Q: The target is glucose-6-phosphate 1-dehydrogenase from Vibrio ishigakensis.

Target sequence: MAIPDKSSIVIFGASGDLTYRKLIPALYHLYENGQLPESFAILGVSRTEYSDDSYRDKLRKSLTEMEDTKPEILEKFMNHLHYQAINTSDTDDYQKLAARLAQINEQYGFEQNNHLFYLATHQAYTALFLQALQHTA

Starting binder: DDEEVARLALYMGEIVEADEKGDPDKIEKLAKKALKIGRSYLKKVEDKNSESALIVRIGIELAKLYLKEARKKKAQ

The predicted pose of the binder on its target:
Amino acid sequence: MAIPDKSSIVIFGASGDLTYRKLIPALYHLYENGQLPESFAILGVSRTEYSDDSYRDKLRKSLTEMEDTKPEILEKFMNHLHYQAINTSDTDDYQKLAARLAQINEQYGFEQNNHLFYLATHQAYTALFLQALQHTA
Amino acid sequence: DDEEVARLALYMGEIVEADEKGDPDKIEKLAKKALKIGRSYLKKVEDKNSESALIVRIGIELAKLYLKEARKKKAQ
């Protein structure tokens, strides 16, 4: 029996240079090649204030400057991108993250789960953020 | 299974650390190791759509980007 692979991919440090230069291009390449789950959401998290639309505009610009993108595929990829401003050093703000993930799960029709995959720009941040999120689940 | 995924994560952390120190030779060595273990995992995994398989595919793409960049810097 195949288990549906429906996932939220959480990126901490989403406004950081490594996110723009490495992580988002890697995800775009996987998407273009059909190697991401059929149904997935990407949630960017950092202190910087963005809406989904303004974050998408920034990533679109960054991707088109660095990659040979295909316009139709790029716009479909952008629809999977979401953003939440959070102070990751404040455990009270993790309630905002949980609420946003619940909204995304409802939007995509995901089964109930905080299947949170951190894609970190630095190993130390990855361990800290994953531990904090696991304790809130 | 979880051991190979954990080892890949450790390689990726070491790659980031080597990148911060400007050590492209170490990045290249680590990226090759990451690619080898990630590809080996994907050949053996029962559920290619599992969470672990997704993490490994992302790690492979990142390792490829770091490898390409390290080789470019070494050619300078």

A: All structures and binding outcomes here come from computer models, not measurements.

Q: The first candidate is I55L+L65W. In the binder's third helix, I55 rests against target F117, and L65 against target K22 and A26. What happens?

A: It ranks far lower, with no reliable placement on the target. Tryptophan may be too bulky beside A26, though either replacement could be responsible.

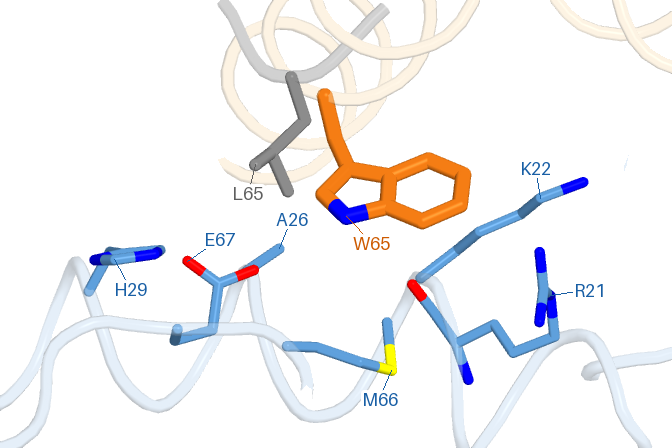
L65W near target K22 and A26, with the old side chain gray, the new one orange and target residues blue. Only one of the repeated predictions is pictured each time, with dashes for its possible hydrogen bonds; the text counts only contacts that most of the models share.

Q: What about D19E+L62M? Binder D19, in the first helix, has no regular partner, while L62, in the third, meets target K22, L23 and A26.

A: This is a better predicted binder and becomes the best design so far. E19 forms salt bridges with target R21 and K22, and M62 trades A26 for Y125. The binder resettles: its M12 and V16 reach target Y125 and its I55 reaches F129, while L65 leaves A26. Longer, flexible side chains may suit this surface.

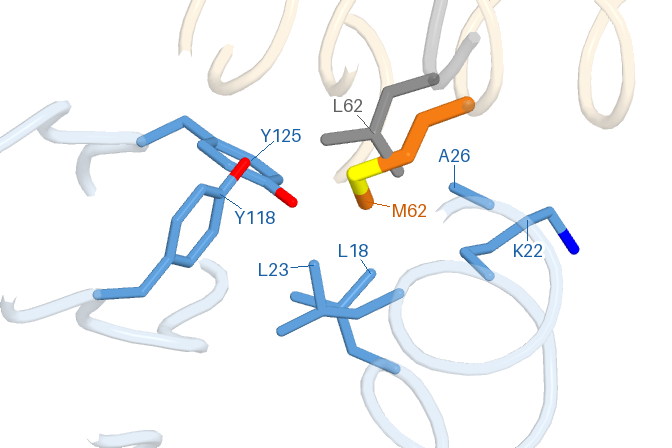
L62M among target K22, L23, A26 and Y125.

Q: Building on that, E51M+R57P? Binder E51 now has no stable contact; R57 touches target L30 and Q35 and hydrogen-bonds to the Q35 backbone.

A: The modelled interface deteriorates. M51 finds target A132, but P57 keeps only L30, and the binder moves, taking its M12 and V16 off target Y125. Proline cannot supply arginine's hydrogen bond and may distort the helix.

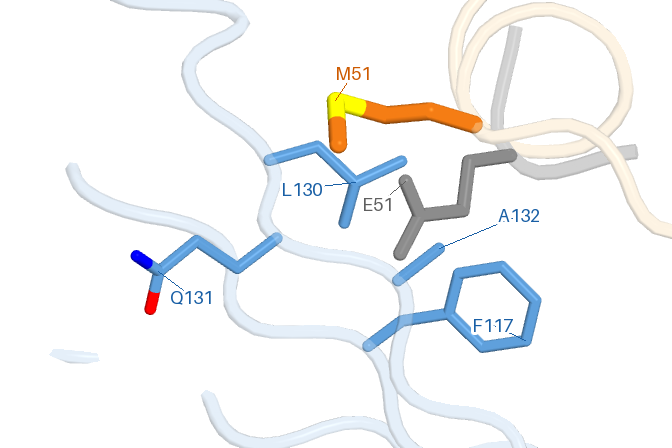
E51M near target F117 and A132, with the old binder laid onto the new pose.

Q: And E61P+E69L? Binder E61 lies against target A26 and L30, and E69 forms a salt bridge with target K22.

A: Predicted binding weakens sharply, and no convincing complex emerges. Plausibly, proline disrupts the main contact helix while leucine removes a useful charge.

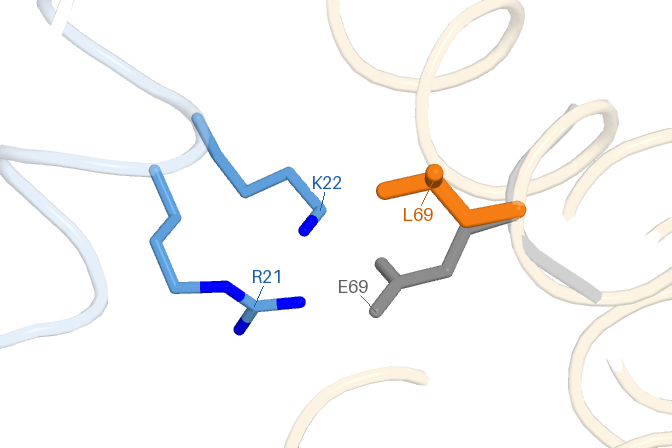
E69L near target R21 and K22, with the variant laid onto the earlier design's pose.

Q: How does E20R+L54A fare? Binder E20 touches target H122, and L54 touches target L116.

A: It ranks much lower, without a dependable pose. Alanine may leave a hydrophobic gap, but the charge reversal at 20 comes with it, so the cause is uncertain.

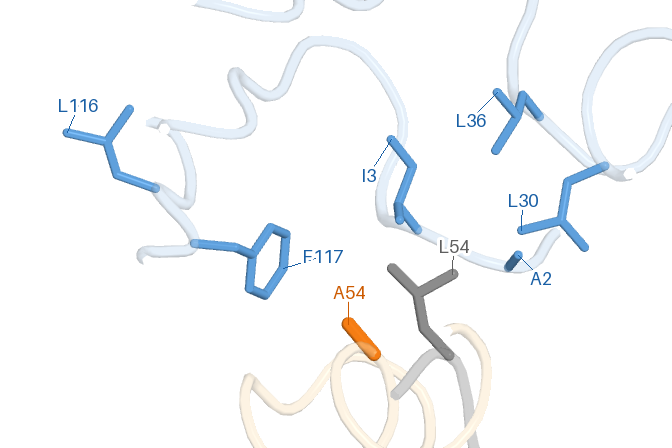
L54A near target L36, L116 and F117.

Q: Next is E51P+M62R. Binder E51 lacks a steady partner, and M62 nestles among target K22, L23 and Y125.

A: This is a far poorer predicted binder. P51 grazes target L116; R62 keeps K22 and hydrogen-bonds to Y118 but loses L23 and Y125. Binder V16 and I55 also leave target Y125 and F129. A positive charge probably suits this greasy patch beside a lysine badly, and proline may add to the cost.

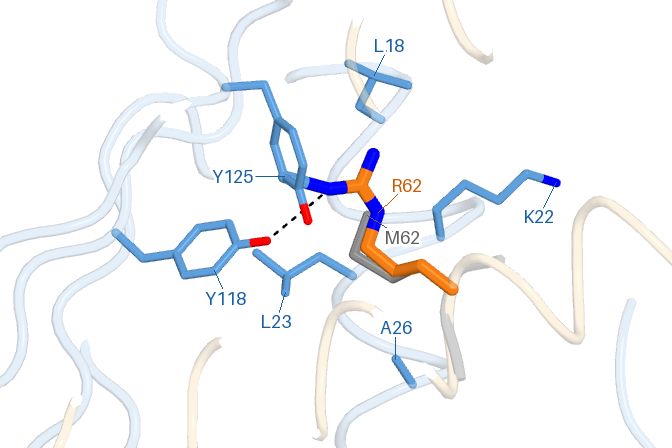
M62R among target K22, L23, Y118 and Y125.

Q: What of A9I+Y66F? Binder A9 brushes target Y125, and Y66 leans on target K22.

A: The ranking is essentially unchanged, so neither is kept. I9 reaches target F129, F66 adds L18, and binder E51 meets target L116. These added contacts bring no evident gain.

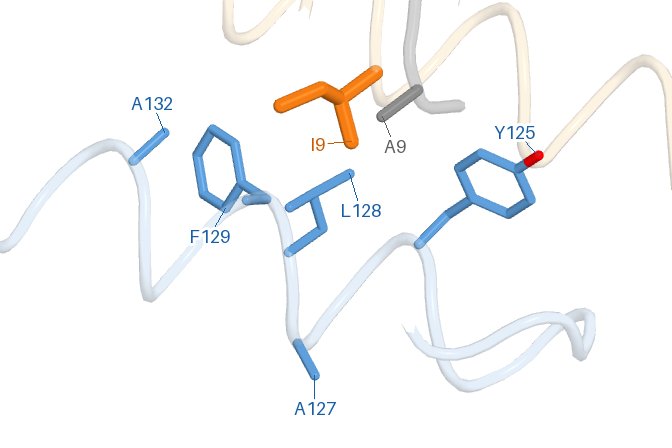
A9I near target Y125 and F129.

Q: And E51P+Y66I, changing the unpartnered binder E51 and the tyrosine against target K22?

A: It is expected to reduce affinity greatly. P51 skims target L116 and I66 still touches K22, but binder L65 loses that lysine. Proline at 51 appears in both this drop and an earlier one, though losing the aromatic ring may also matter.

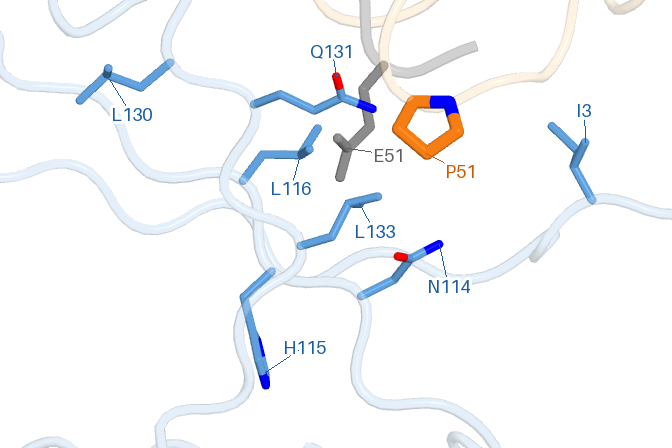
E51P near target H115 and L116.

Q: What does E19D+E69Y do? Binder E19 pairs with target R21 and K22, and E69 with K22.

A: The modelled interface deteriorates badly. Neither new residue holds a contact, and the binder shifts, its I55 leaving target F129. Giving up salt bridges from both helices to this basic patch is the likely cost.

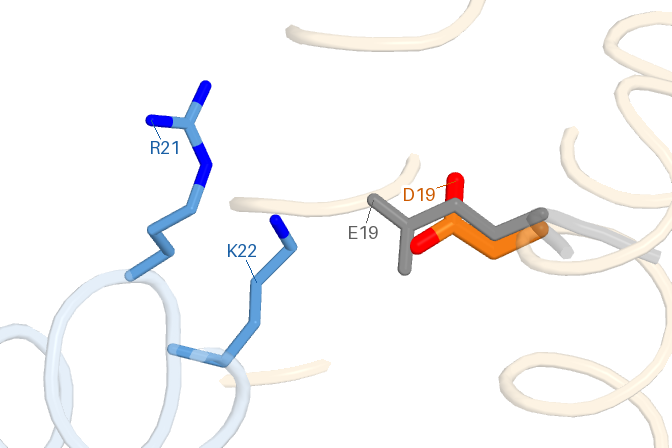
E19D near target R21 and K22.

Q: How about E51V+L54V? Binder E51 has no lasting contact, while L54 sits against target L116.

A: It ranks lower. V54 retains target L116 and V51 just reaches it, but binder I55 loses target F129. Valine is short and favors helices less, which may loosen this end of the interface.

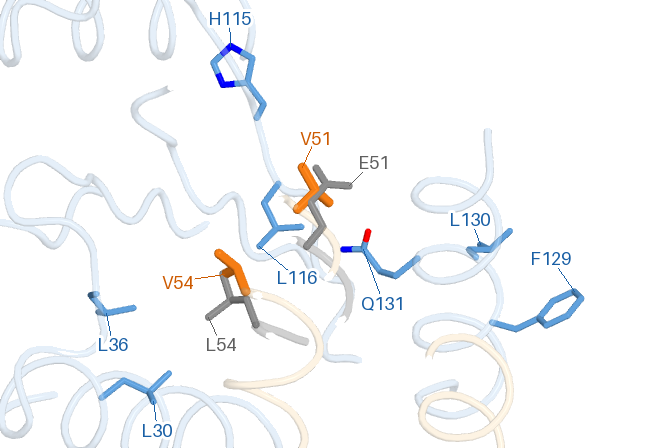
E51V+L54V near target H115, L116 and F129.

Q: Then E20N+E61N? Binder E20 contacts target H122, and E61 contacts target A26 and L30.

A: Predicted binding is much weaker, and the binder cannot be placed reliably. Asparagine is shorter than glutamate and a poorer helix former, which could matter at either site.

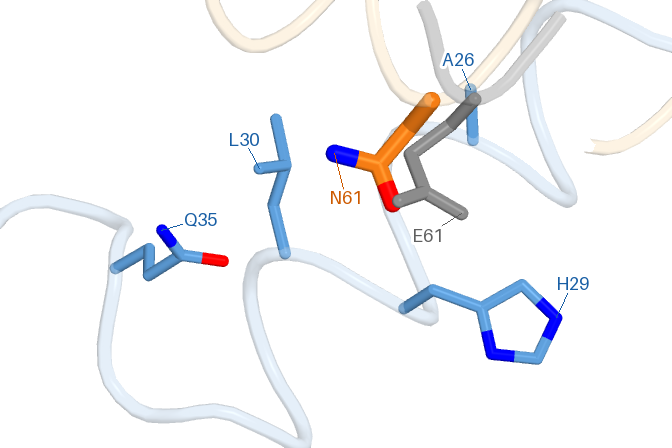
E61N near target A26, H29 and L30.

Q: And E20Q+L54A, at the binder residues touching target H122 and L116 respectively?

A: Again it ranks far lower, with no trustworthy pose. L54A has now fared badly alongside two different residues at 20, which casts suspicion on the lost leucine.

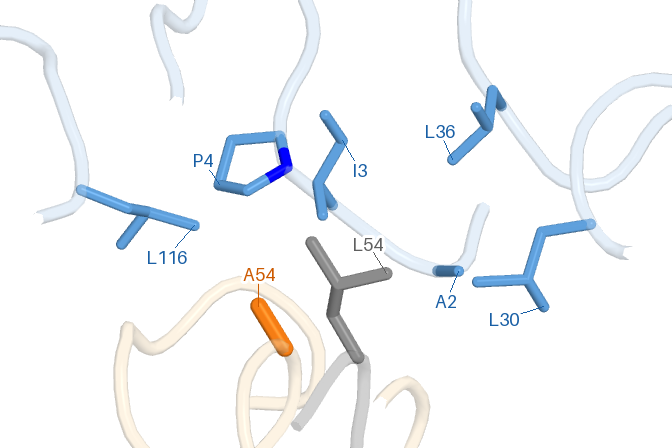
L54A near target L30, L36 and L116.

Q: What about Y66F+E69D? Binder Y66 rests on target K22, and E69 pairs with its charge.

A: This is expected to enhance affinity and becomes the best design so far. F66 touches target L18 as well as K22, and D69 keeps the salt bridge, although binder V16 leaves target Y125. Phenylalanine suits a leucine neighbor, but it brought no gain alongside A9I, so the shorter acid or the combination may matter.

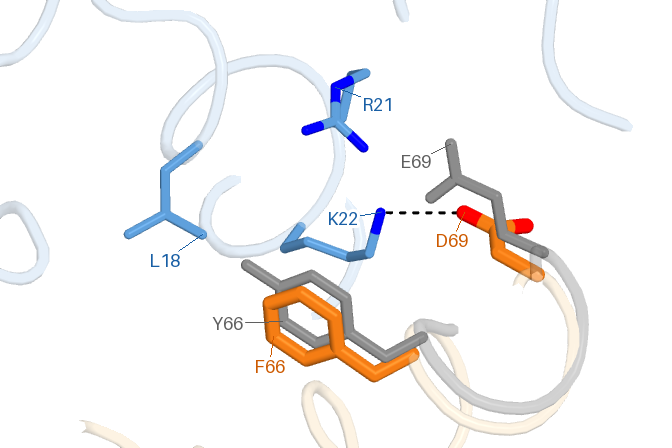
Y66F+E69D beside target L18, R21 and K22.

Q: From there, F66N+D69S? Binder F66 covers target L18 and K22, and D69 pairs with K22.

A: It is a much poorer predicted binder. N66 hydrogen-bonds to target K22, but S69 has no partner and binder V16 loses target L18. Binder V5, I55 and M62 pick up target L133, A132 and Y125 respectively, which apparently cannot make up for the ring and the charge.

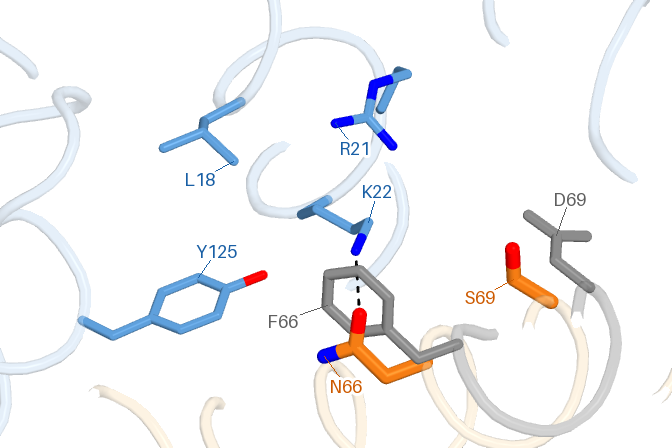
F66N+D69S beside target L18, R21 and K22.

Q: How does E51M+L65E do? Binder E51 now grazes target H115, and L65 lies across target K22, P25 and A26.

A: It ranks far lower. M51 meets target L116. E65 loses A26 and hydrogen-bonds to H29, but sits near the target's negative E67, while binder V16 and F66 lose target L18. Charge repulsion and poorer hydrophobic packing probably contribute.

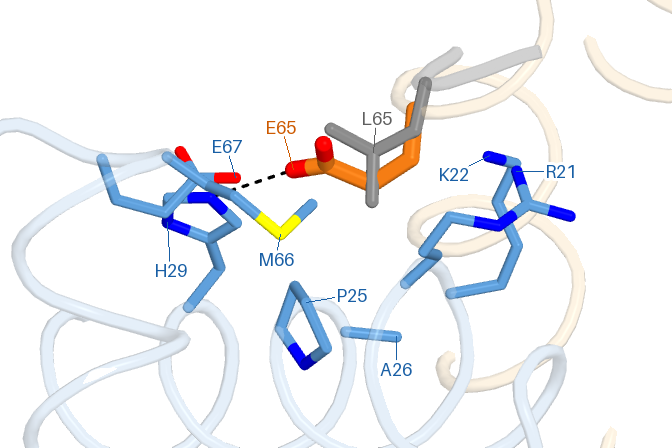
L65E near target K22, A26, H29 and E67.

Q: And E20R+S52N? Binder E20 now hydrogen-bonds to target H122, and S52 has no regular contact.

A: The modelled interface improves, making this the best design so far. R20 also hydrogen-bonds to target H122, and N52 lightly touches L133. Such small contact changes do not explain the gain, but arginine's acceptability here further implicates L54A in the earlier drop.

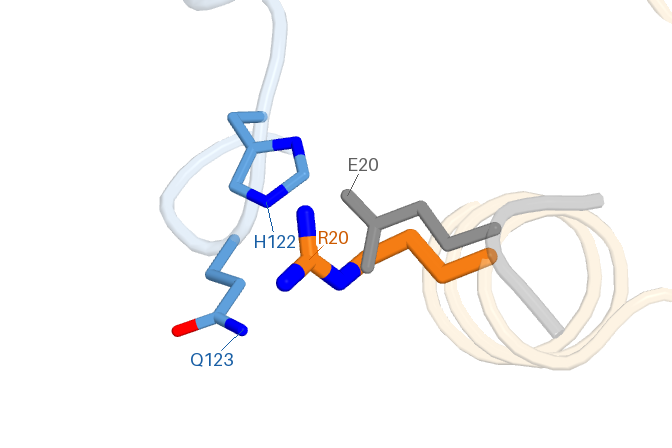
E20R beside target H122 and Q123.

Q: What about E19D+N49F? Binder E19 pairs with target R21 and K22, while N49, in a loop, brushes target A2 and P4.

A: Predicted binding stays about level, and neither is kept. D19 loses the salt bridges, F49 settles against target P4, and binder L54 leaves target P37. Either the ring compensates, or E19 matters less than the acid at 69.

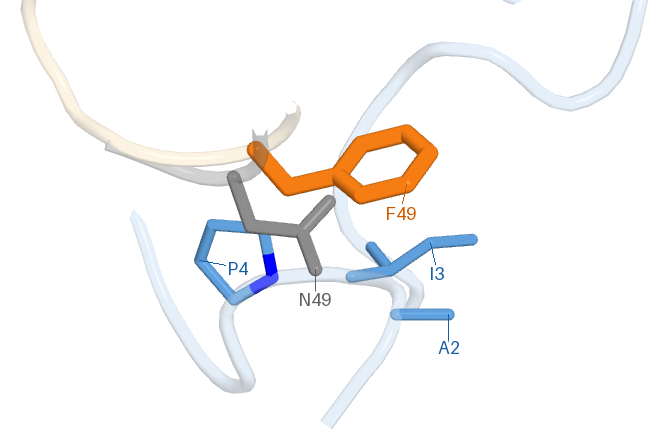
N49F near target A2 and P4.

Q: And D2M+A9L? Binder D2 has no target partner; A9 touches target F129 and shares a backbone hydrogen bond with T126.

A: This is predicted to weaken binding. M2 finds no partner, and L9 only skims target Y125 and T126, losing the bond and F129. Leucine may fit poorly, though isoleucine was tolerated earlier, so size alone is unlikely to explain it.

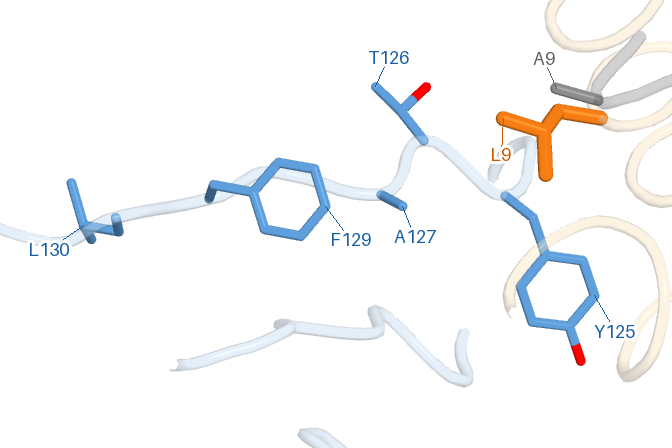
A9L near target Y125, T126 and F129.

Q: How about A6E+I55T? Binder A6 holds no steady contact, and I55 touches target F117 and F129.

A: It ranks about the same and is not kept. E6 grazes target L130 and L133, and T55 retains only F129. Binder I58 gains target Y118, while R57 loses its packing against Q35. The gains and losses may cancel.

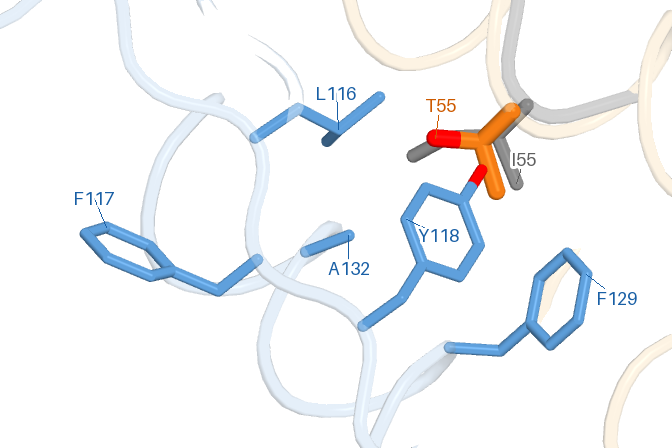
I55T near target F117 and F129.

Q: Which design is best overall?

A: The one carrying D19E+L62M, Y66F+E69D and E20R+S52N. It ranks far above the start, with a confidently modelled interface.

Final binder: DDEEVARLALYMGEIVEAERKGDPDKIEKLAKKALKIGRSYLKKVEDKNSENALIVRIGIEMAKLFLKDARKKKAQ

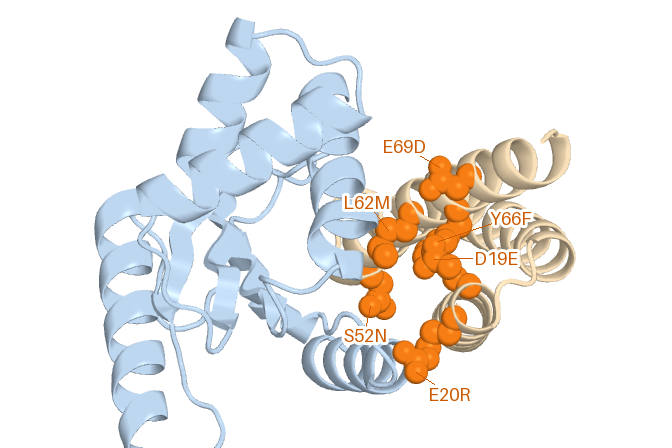
The final complex, with the target pale blue, the binder pale orange and side chains that differ from the start as orange spheres.

Q: What does this target want from a binder?

A: The predictions favor a hydrophobic stripe along the binder's third helix: L54 against target P37 and F117, I55 against F117 and F129, I58 against L27 and L30, M62 against L23 and Y125, L65 against P25 and A26, and F66 against L18. Position 55 can also accept threonine. Alongside, binder R57 bonds to the target's Q35 backbone, E61 lies over A26 and L30, and E51 bonds to H115.

They also favor acids facing the target's basic patch, especially at binder 69 opposite K22, and less certainly at 19 opposite R21 and K22. In the first helix, binder A9, M12, V16 and R20 meet target F129, Y125, L18 and H122 respectively.

They disfavor proline in the third helix, smaller residues at 54, arginine at 62, tryptophan or glutamate at 65, and losing the ring at 66 or the charge at 69. Because every candidate pairs two replacements, these individual preferences remain inferences.